Scientist: This site on a bacterial carrier domain-containing protein mixes exposed hydrophobic side chains with charged groups and open loop backbone. A binder has to cover the greasy parts without stranding polar groups away from water. Ours is a nanobody, and numbering is sequential along each chain.

The target is: MAELTAQQHEVAKLLVTTLCLEEVNPEEIVVDEPLFHEGLGLDSIDALELAVAVSNTYGFQLRSGDQQNKKIFSSLAALTDHIEKNRTV

The starting nanobody is: EVQLVESGGRLVRTGGSLRLSCAASGFTDSISAVGWFRQAPGKEREVVAAIDLKTGYIWHADSVKGRFTISRDNAKNTVYLQMNSLKPEDTAVYYCAALTLDYETGDIDFYWGQGTQVTVSS

In silico complex, binder last:
Amino acid sequence: MAELTAQQHEVAKLLVTTLCLEEVNPEEIVVDEPLFHEGLGLDSIDALELAVAVSNTYGFQLRSGDQQNKKIFSSLAALTDHIEKNRTV
Amino acid sequence: EVQLVESGGRLVRTGGSLRLSCAASGFTDSISAVGWFRQAPGKEREVVAAIDLKTGYIWHADSVKGRFTISRDNAKNTVYLQMNSLKPEDTAVYYCAALTLDYETGDIDFYWGQGTQVTVSS
């Protein structure tokens, strides 16, 4: 497995803590694996909680109906890339 | 596209009750979950309650548990937040959000409403 970048590790920790994923070690998340439905197996309420947590933590909002949203939540790597491009804190 | 319109926010007295509505329109069949969020002046947005429309699972934040209840009316494509025993600390703009999930592609999208102001006076 590829090691997480520092930024990916930070986001992985947020994901695990926000969603109370007691069985998931942040360091073991596969960076390109799907987060939702398959892969990590997150559900729709998890996605809503994560969106709020990301917005609060990194100081930006996910835009309603943005075509990029579909790609942003596809994997830990994609989510991290979006956060780093948009964070204000 | 999905559009969300919140309504029902107003000024109420401490101990009062209020019901918020989140009406969805557009491609509503794709909505997987709806959540209510609030943001008080100078505070971060916080999740208040959510419902998974596919399973019927409901979640409420501890700060409102026993006082707020999320529910839905599928015939009207509307999700409600019943707020009882209101406190001044509940004063905030309340937003609803919808998540869509395409099970064939795995695509996720989010839609946010414009917000409705709730003010609880002493």

Colleague: The structures and binding effects we discuss are all predictions, not experimental findings.

Scientist: What does L101→V in the binder's CDR3 do?

Colleague: It is predicted to leave binding about the same. Leucine only grazes target S44, and valine grazes target H37 and S44, so little seems at stake. The starting sequence remains the parent, meaning the best design so far.

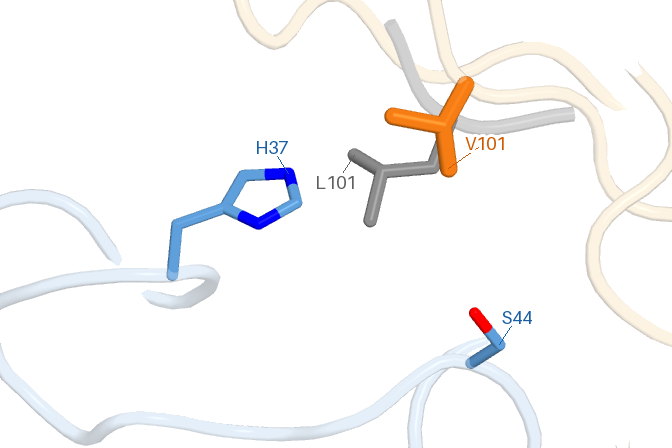
L101→V near target H37 and S44, with the old side chain gray, the new one orange and target residues blue. Each close-up shows one of several predicted models, with close polar atoms joined by dashes; the discussion ignores those that don't recur across predictions.

Scientist: And L101→I?

Colleague: Predicted binding again holds level. Isoleucine moves the branch point but, like leucine, just brushes target S44. The parent stands.

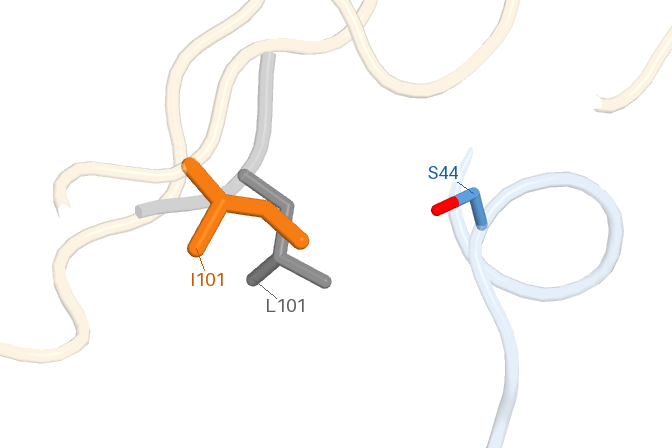
L101→I beside target S44.

Scientist: What about S32→R in CDR1?

Colleague: No real change in binding is predicted, so serine stays. Despite its length and charge, arginine makes the same marginal contact with target S44.

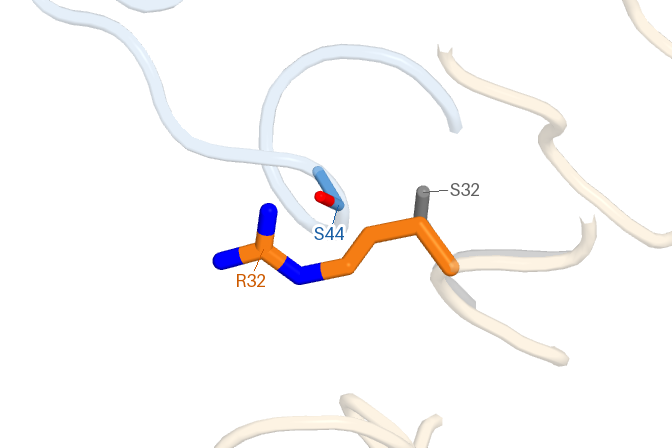
S32→R beside target S44.

Scientist: How does F110→E in CDR3 fare?

Colleague: It is predicted to impair binding and is dropped. Phenylalanine rests against target A47, L48, A51 and F73, and its backbone hydrogen-bonds to that of target G65. A carboxylate probably suits that hydrophobic patch poorly, though this design cannot be placed reliably, so its contacts are unknown.

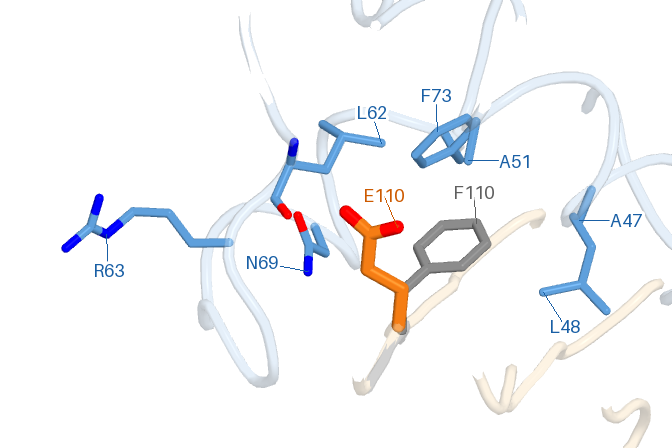
F110→E laid onto the parent's pose, among target residues including A47, L48, A51 and F73.

Scientist: And Y57→L in CDR2?

Colleague: Binding is expected to be much the same. Either side chain lies against target I45, suggesting that this contact needs no aromatic ring. The parent keeps tyrosine.

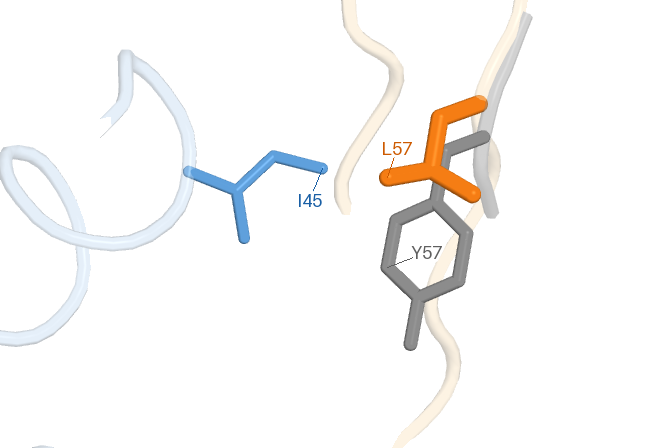
Y57→L beside target I45.

Scientist: What comes of S32→N?

Colleague: It is predicted to be neutral and is not kept. Asparagine, like serine, only skims target S44. A close approach of like charges, binder D52 and target D43, disappears here as in several earlier designs, without evident benefit.

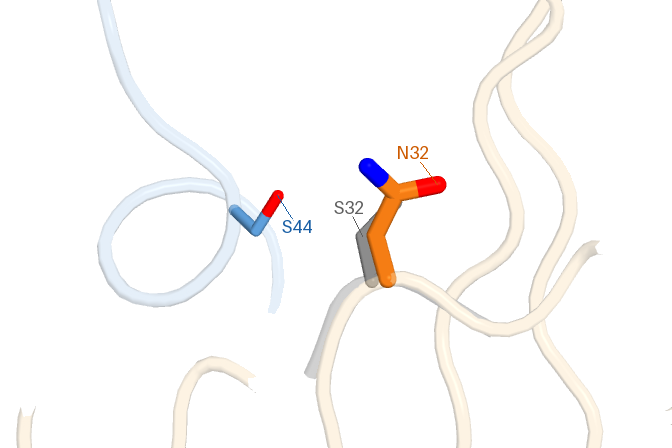
S32→N beside target S44.

Scientist: What about L99→N/I108→V, both in CDR3?

Colleague: The pair is predicted to improve binding and becomes the parent. L99 lies against target S44, A47 and L48, whereas asparagine keeps the L48 contact and hydrogen-bonds to the S44 backbone. The smaller V108 gives up target F36 but retains target F73 and the backbone bond to target K70.

Elsewhere, binder D52 gains a hydrogen bond to target S44, and binder L101 settles against target F36. Better polar pairing around S44 may help, but neither substitution can be credited alone.

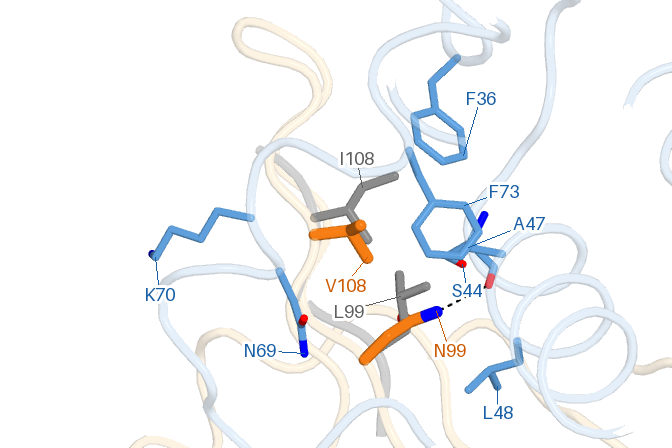
L99→N/I108→V with target residues including F36, S44, L48, K70 and F73.

Scientist: And D107→E in the same loop?

Colleague: Predicted binding is essentially unchanged, so aspartate stays. It touches target K70 and forms a salt bridge with target K71, while the longer glutamate touches only K70. A hydrogen bond gained between binder D109 and target N69 may offset the loss.

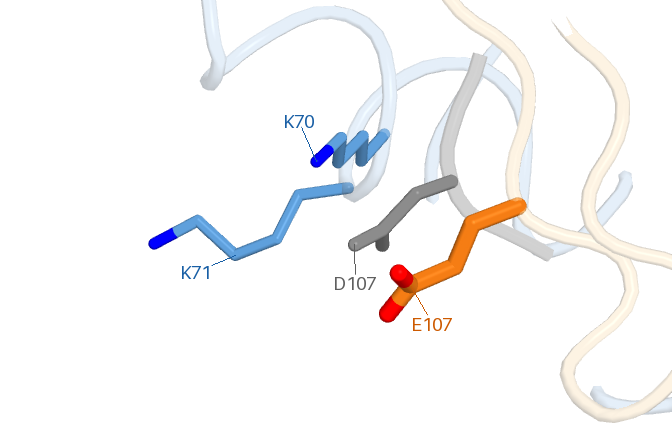
D107→E beside target K70 and K71.

Scientist: What does L101→Q do?

Colleague: This substitution is predicted to impair binding, and leucine stays. Leucine now sits against target F36 and S44. Glutamine hydrogen-bonds to target H37 and S44 but leaves F36, and binder D52 loses its bond to S44. The new polar contacts apparently do not repay those losses.

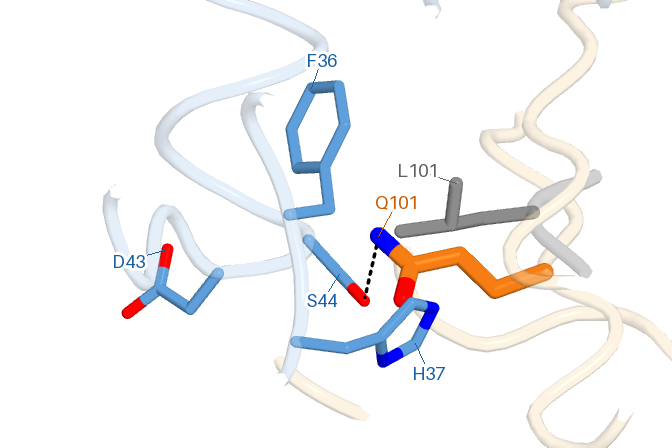
L101→Q with target F36, H37, D43 and S44.

Scientist: How about G106→S in CDR3?

Colleague: It is predicted to improve binding and is carried forward. Glycine makes only glancing contacts with target F36, K70, F73 and S74, while serine rests against S74. The small side chain may fill a gap or steady the loop.

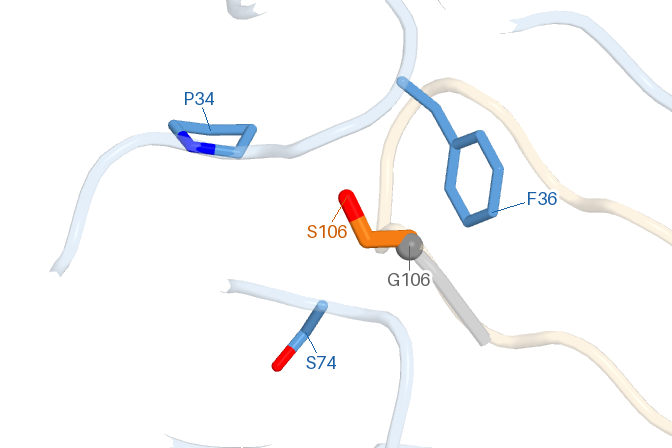
G106→S with target P34, F36 and S74.

Scientist: And A50→Y/W59→H in CDR2?

Colleague: Together they are predicted to impair binding severely, so neither is kept. Tyrosine retains alanine's contact with target I45 and adds a hydrogen bond to target E49. Tryptophan grazes E49, whereas histidine has no stable contact. Binder V47 loses target V52 and binder Y57 loses target I45, so tyrosine's bulk may displace its neighbors, but the two effects cannot be separated.

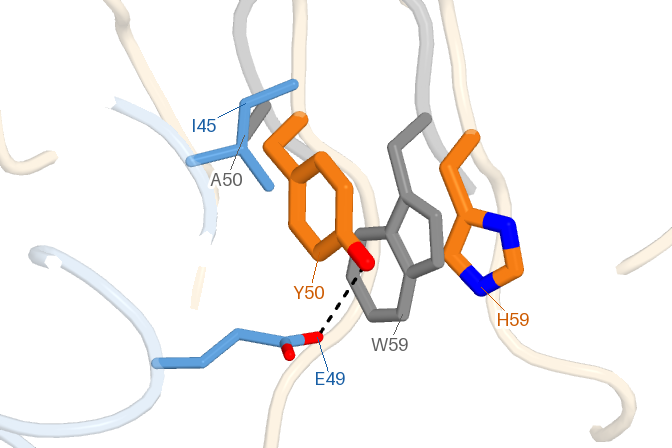
A50→Y/W59→H beside target I45 and E49.

Scientist: What happens with V108→F?

Colleague: That is predicted to impair binding greatly, and the parent stands. Valine touches target F73 and pairs its backbone with that of target K70. Phenylalanine reaches target F36, A47, N69 and F73, but the K70 bond goes, as does the backbone bond from binder T105 to target K71. The ring probably pushes the loop out of register.

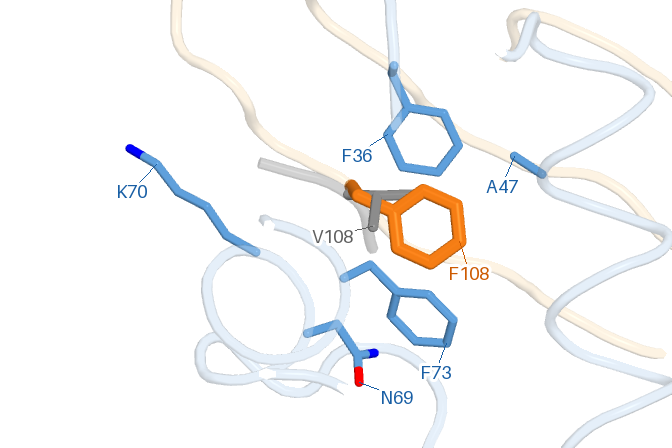
V108→F among target F36, A47, N69, K70 and F73.

Scientist: And N99→T/F110→G?

Colleague: This design is predicted to impair binding sharply and is set aside. Threonine preserves asparagine's bond to the target S44 backbone and its contact with target L48. Glycine forfeits the ring's packing against target A47, L48, A51, L62 and F73, along with the backbone bond to target G65. The missing ring is the likelier cause, although it is not isolated here.

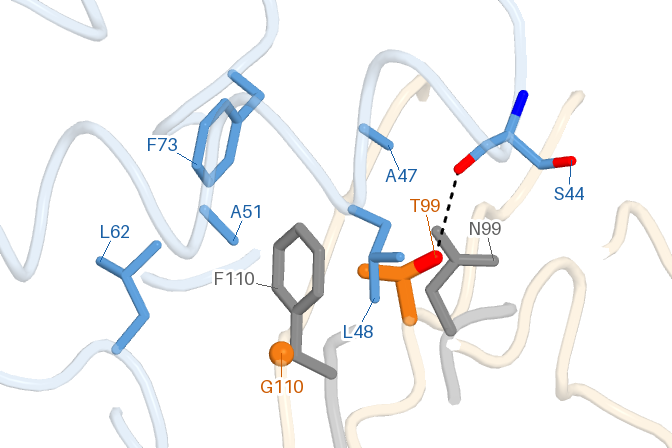
N99→T/F110→G with target S44, A47, L48, A51, L62 and F73.

Scientist: What about D52→S/V108→W, spanning CDR2 and CDR3?

Colleague: Binding is predicted to be heavily impaired, so both are discarded. Serine loses aspartate's hydrogen bond to target S44 and most of its contact with target I45. Tryptophan touches target F36, A47 and F73 but lacks valine's backbone bond to target K70. That echoes phenylalanine at this position, though either substitution could be responsible.

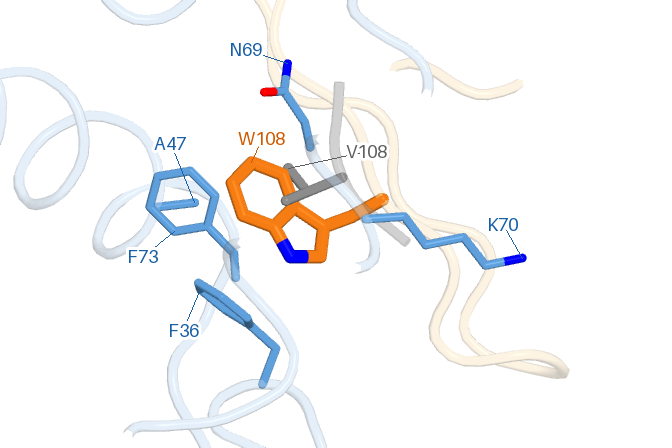
V108→W among target F36, A47, N69, K70 and F73.

Scientist: How does D109→E in CDR3 fare?

Colleague: It is predicted to improve binding, giving a new parent. Aspartate hardly reaches target D66 and K70, while glutamate hydrogen-bonds to target Q67, plausibly thanks to its extra methylene. Binder W59 also gains contact with target I45.

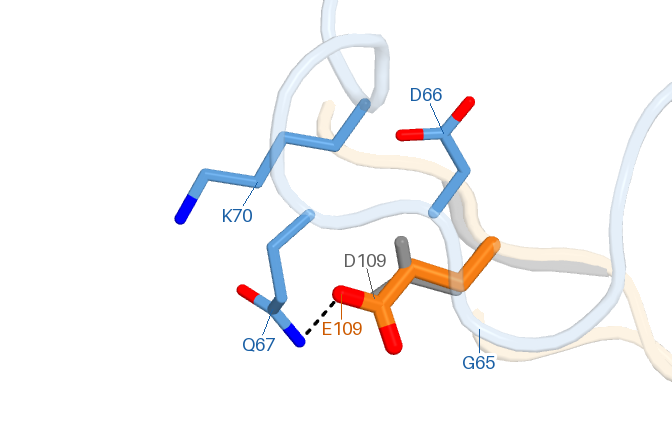
D109→E with target G65, D66, Q67 and K70.

Scientist: What does L101→V do in this parent?

Colleague: Here it is predicted to impair binding, so leucine stays. Both residues touch target F36 and S44, so the local contacts do not explain it. Elsewhere, binder W59 loses target I45 and binder D107 loses a salt bridge to target K70. Leucine's shape may matter more now than at the start, when it was scarcely engaged.

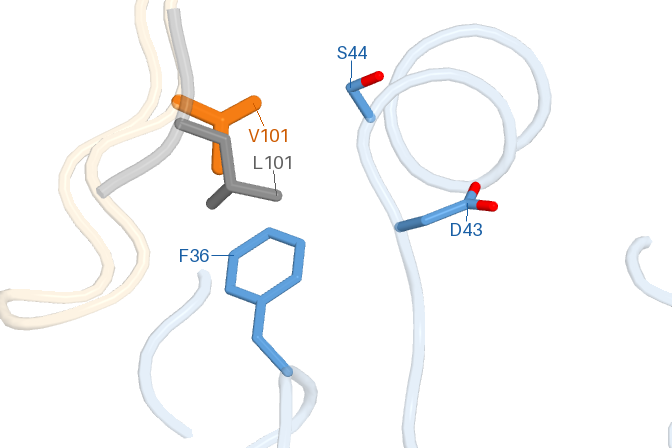
L101→V with target F36, D43 and S44.

Scientist: And D107→E in this parent?

Colleague: Predicted binding hardly moves, and aspartate remains. It forms salt bridges with target K70 and K71, while glutamate touches both but bridges only to K70. Either acid seems adequate beside these lysines.

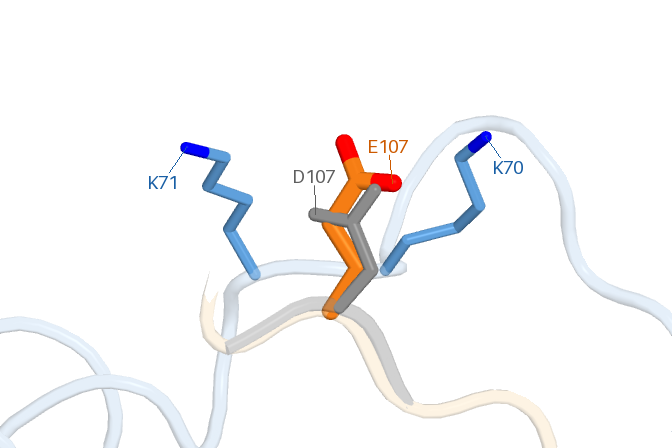
D107→E beside target K70 and K71.

Scientist: Which design is best overall?

Colleague: The one carrying L99→N/G106→S/I108→V/D109→E, which is predicted to improve binding greatly over the start and has a confidently modelled interface.

Its sequence is: EVQLVESGGRLVRTGGSLRLSCAASGFTDSISAVGWFRQAPGKEREVVAAIDLKTGYIWHADSVKGRFTISRDNAKNTVYLQMNSLKPEDTAVYYCAANTLDYETSDVEFYWGQGTQVTVSS

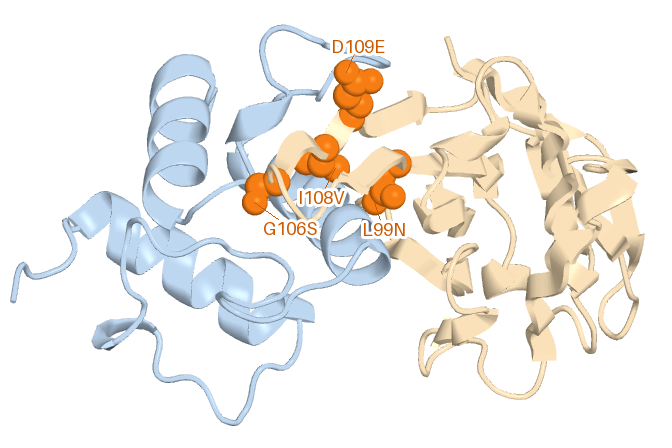
The final complex, with the target pale blue, the binder pale orange and the side chains from L99→N/G106→S/I108→V/D109→E as orange spheres.

Scientist: So what does this target want from a binder?

Colleague: The predictions favor a CDR3 that covers hydrophobic surface while keeping its backbone bonds to target G65 and K70. Binder F110 supplies a ring for the patch around target L48 and F73, and binder L101 a hydrophobic side chain for target F36. Framework W112 also covers target A51, V52 and L62, though no substitution tests it.

Around that core, they favor polar groups of suitable reach on the binder: a small serine at 106, glutamate at 109 for target Q67, and an acid at 107 facing the lysines. Asparagine at 99 and a compact valine at 108 are favored as a pair, with binder N99 and D52 both bonding to target S44.

They disfavor charging or removing the binder's ring at 110, making 101 shorter or polar once it is engaged, placing aromatics at 108, and combining tyrosine at 50 with histidine at 59. Extra contacts appear to be a poor trade when they cost existing backbone bonds or hydrophobic packing.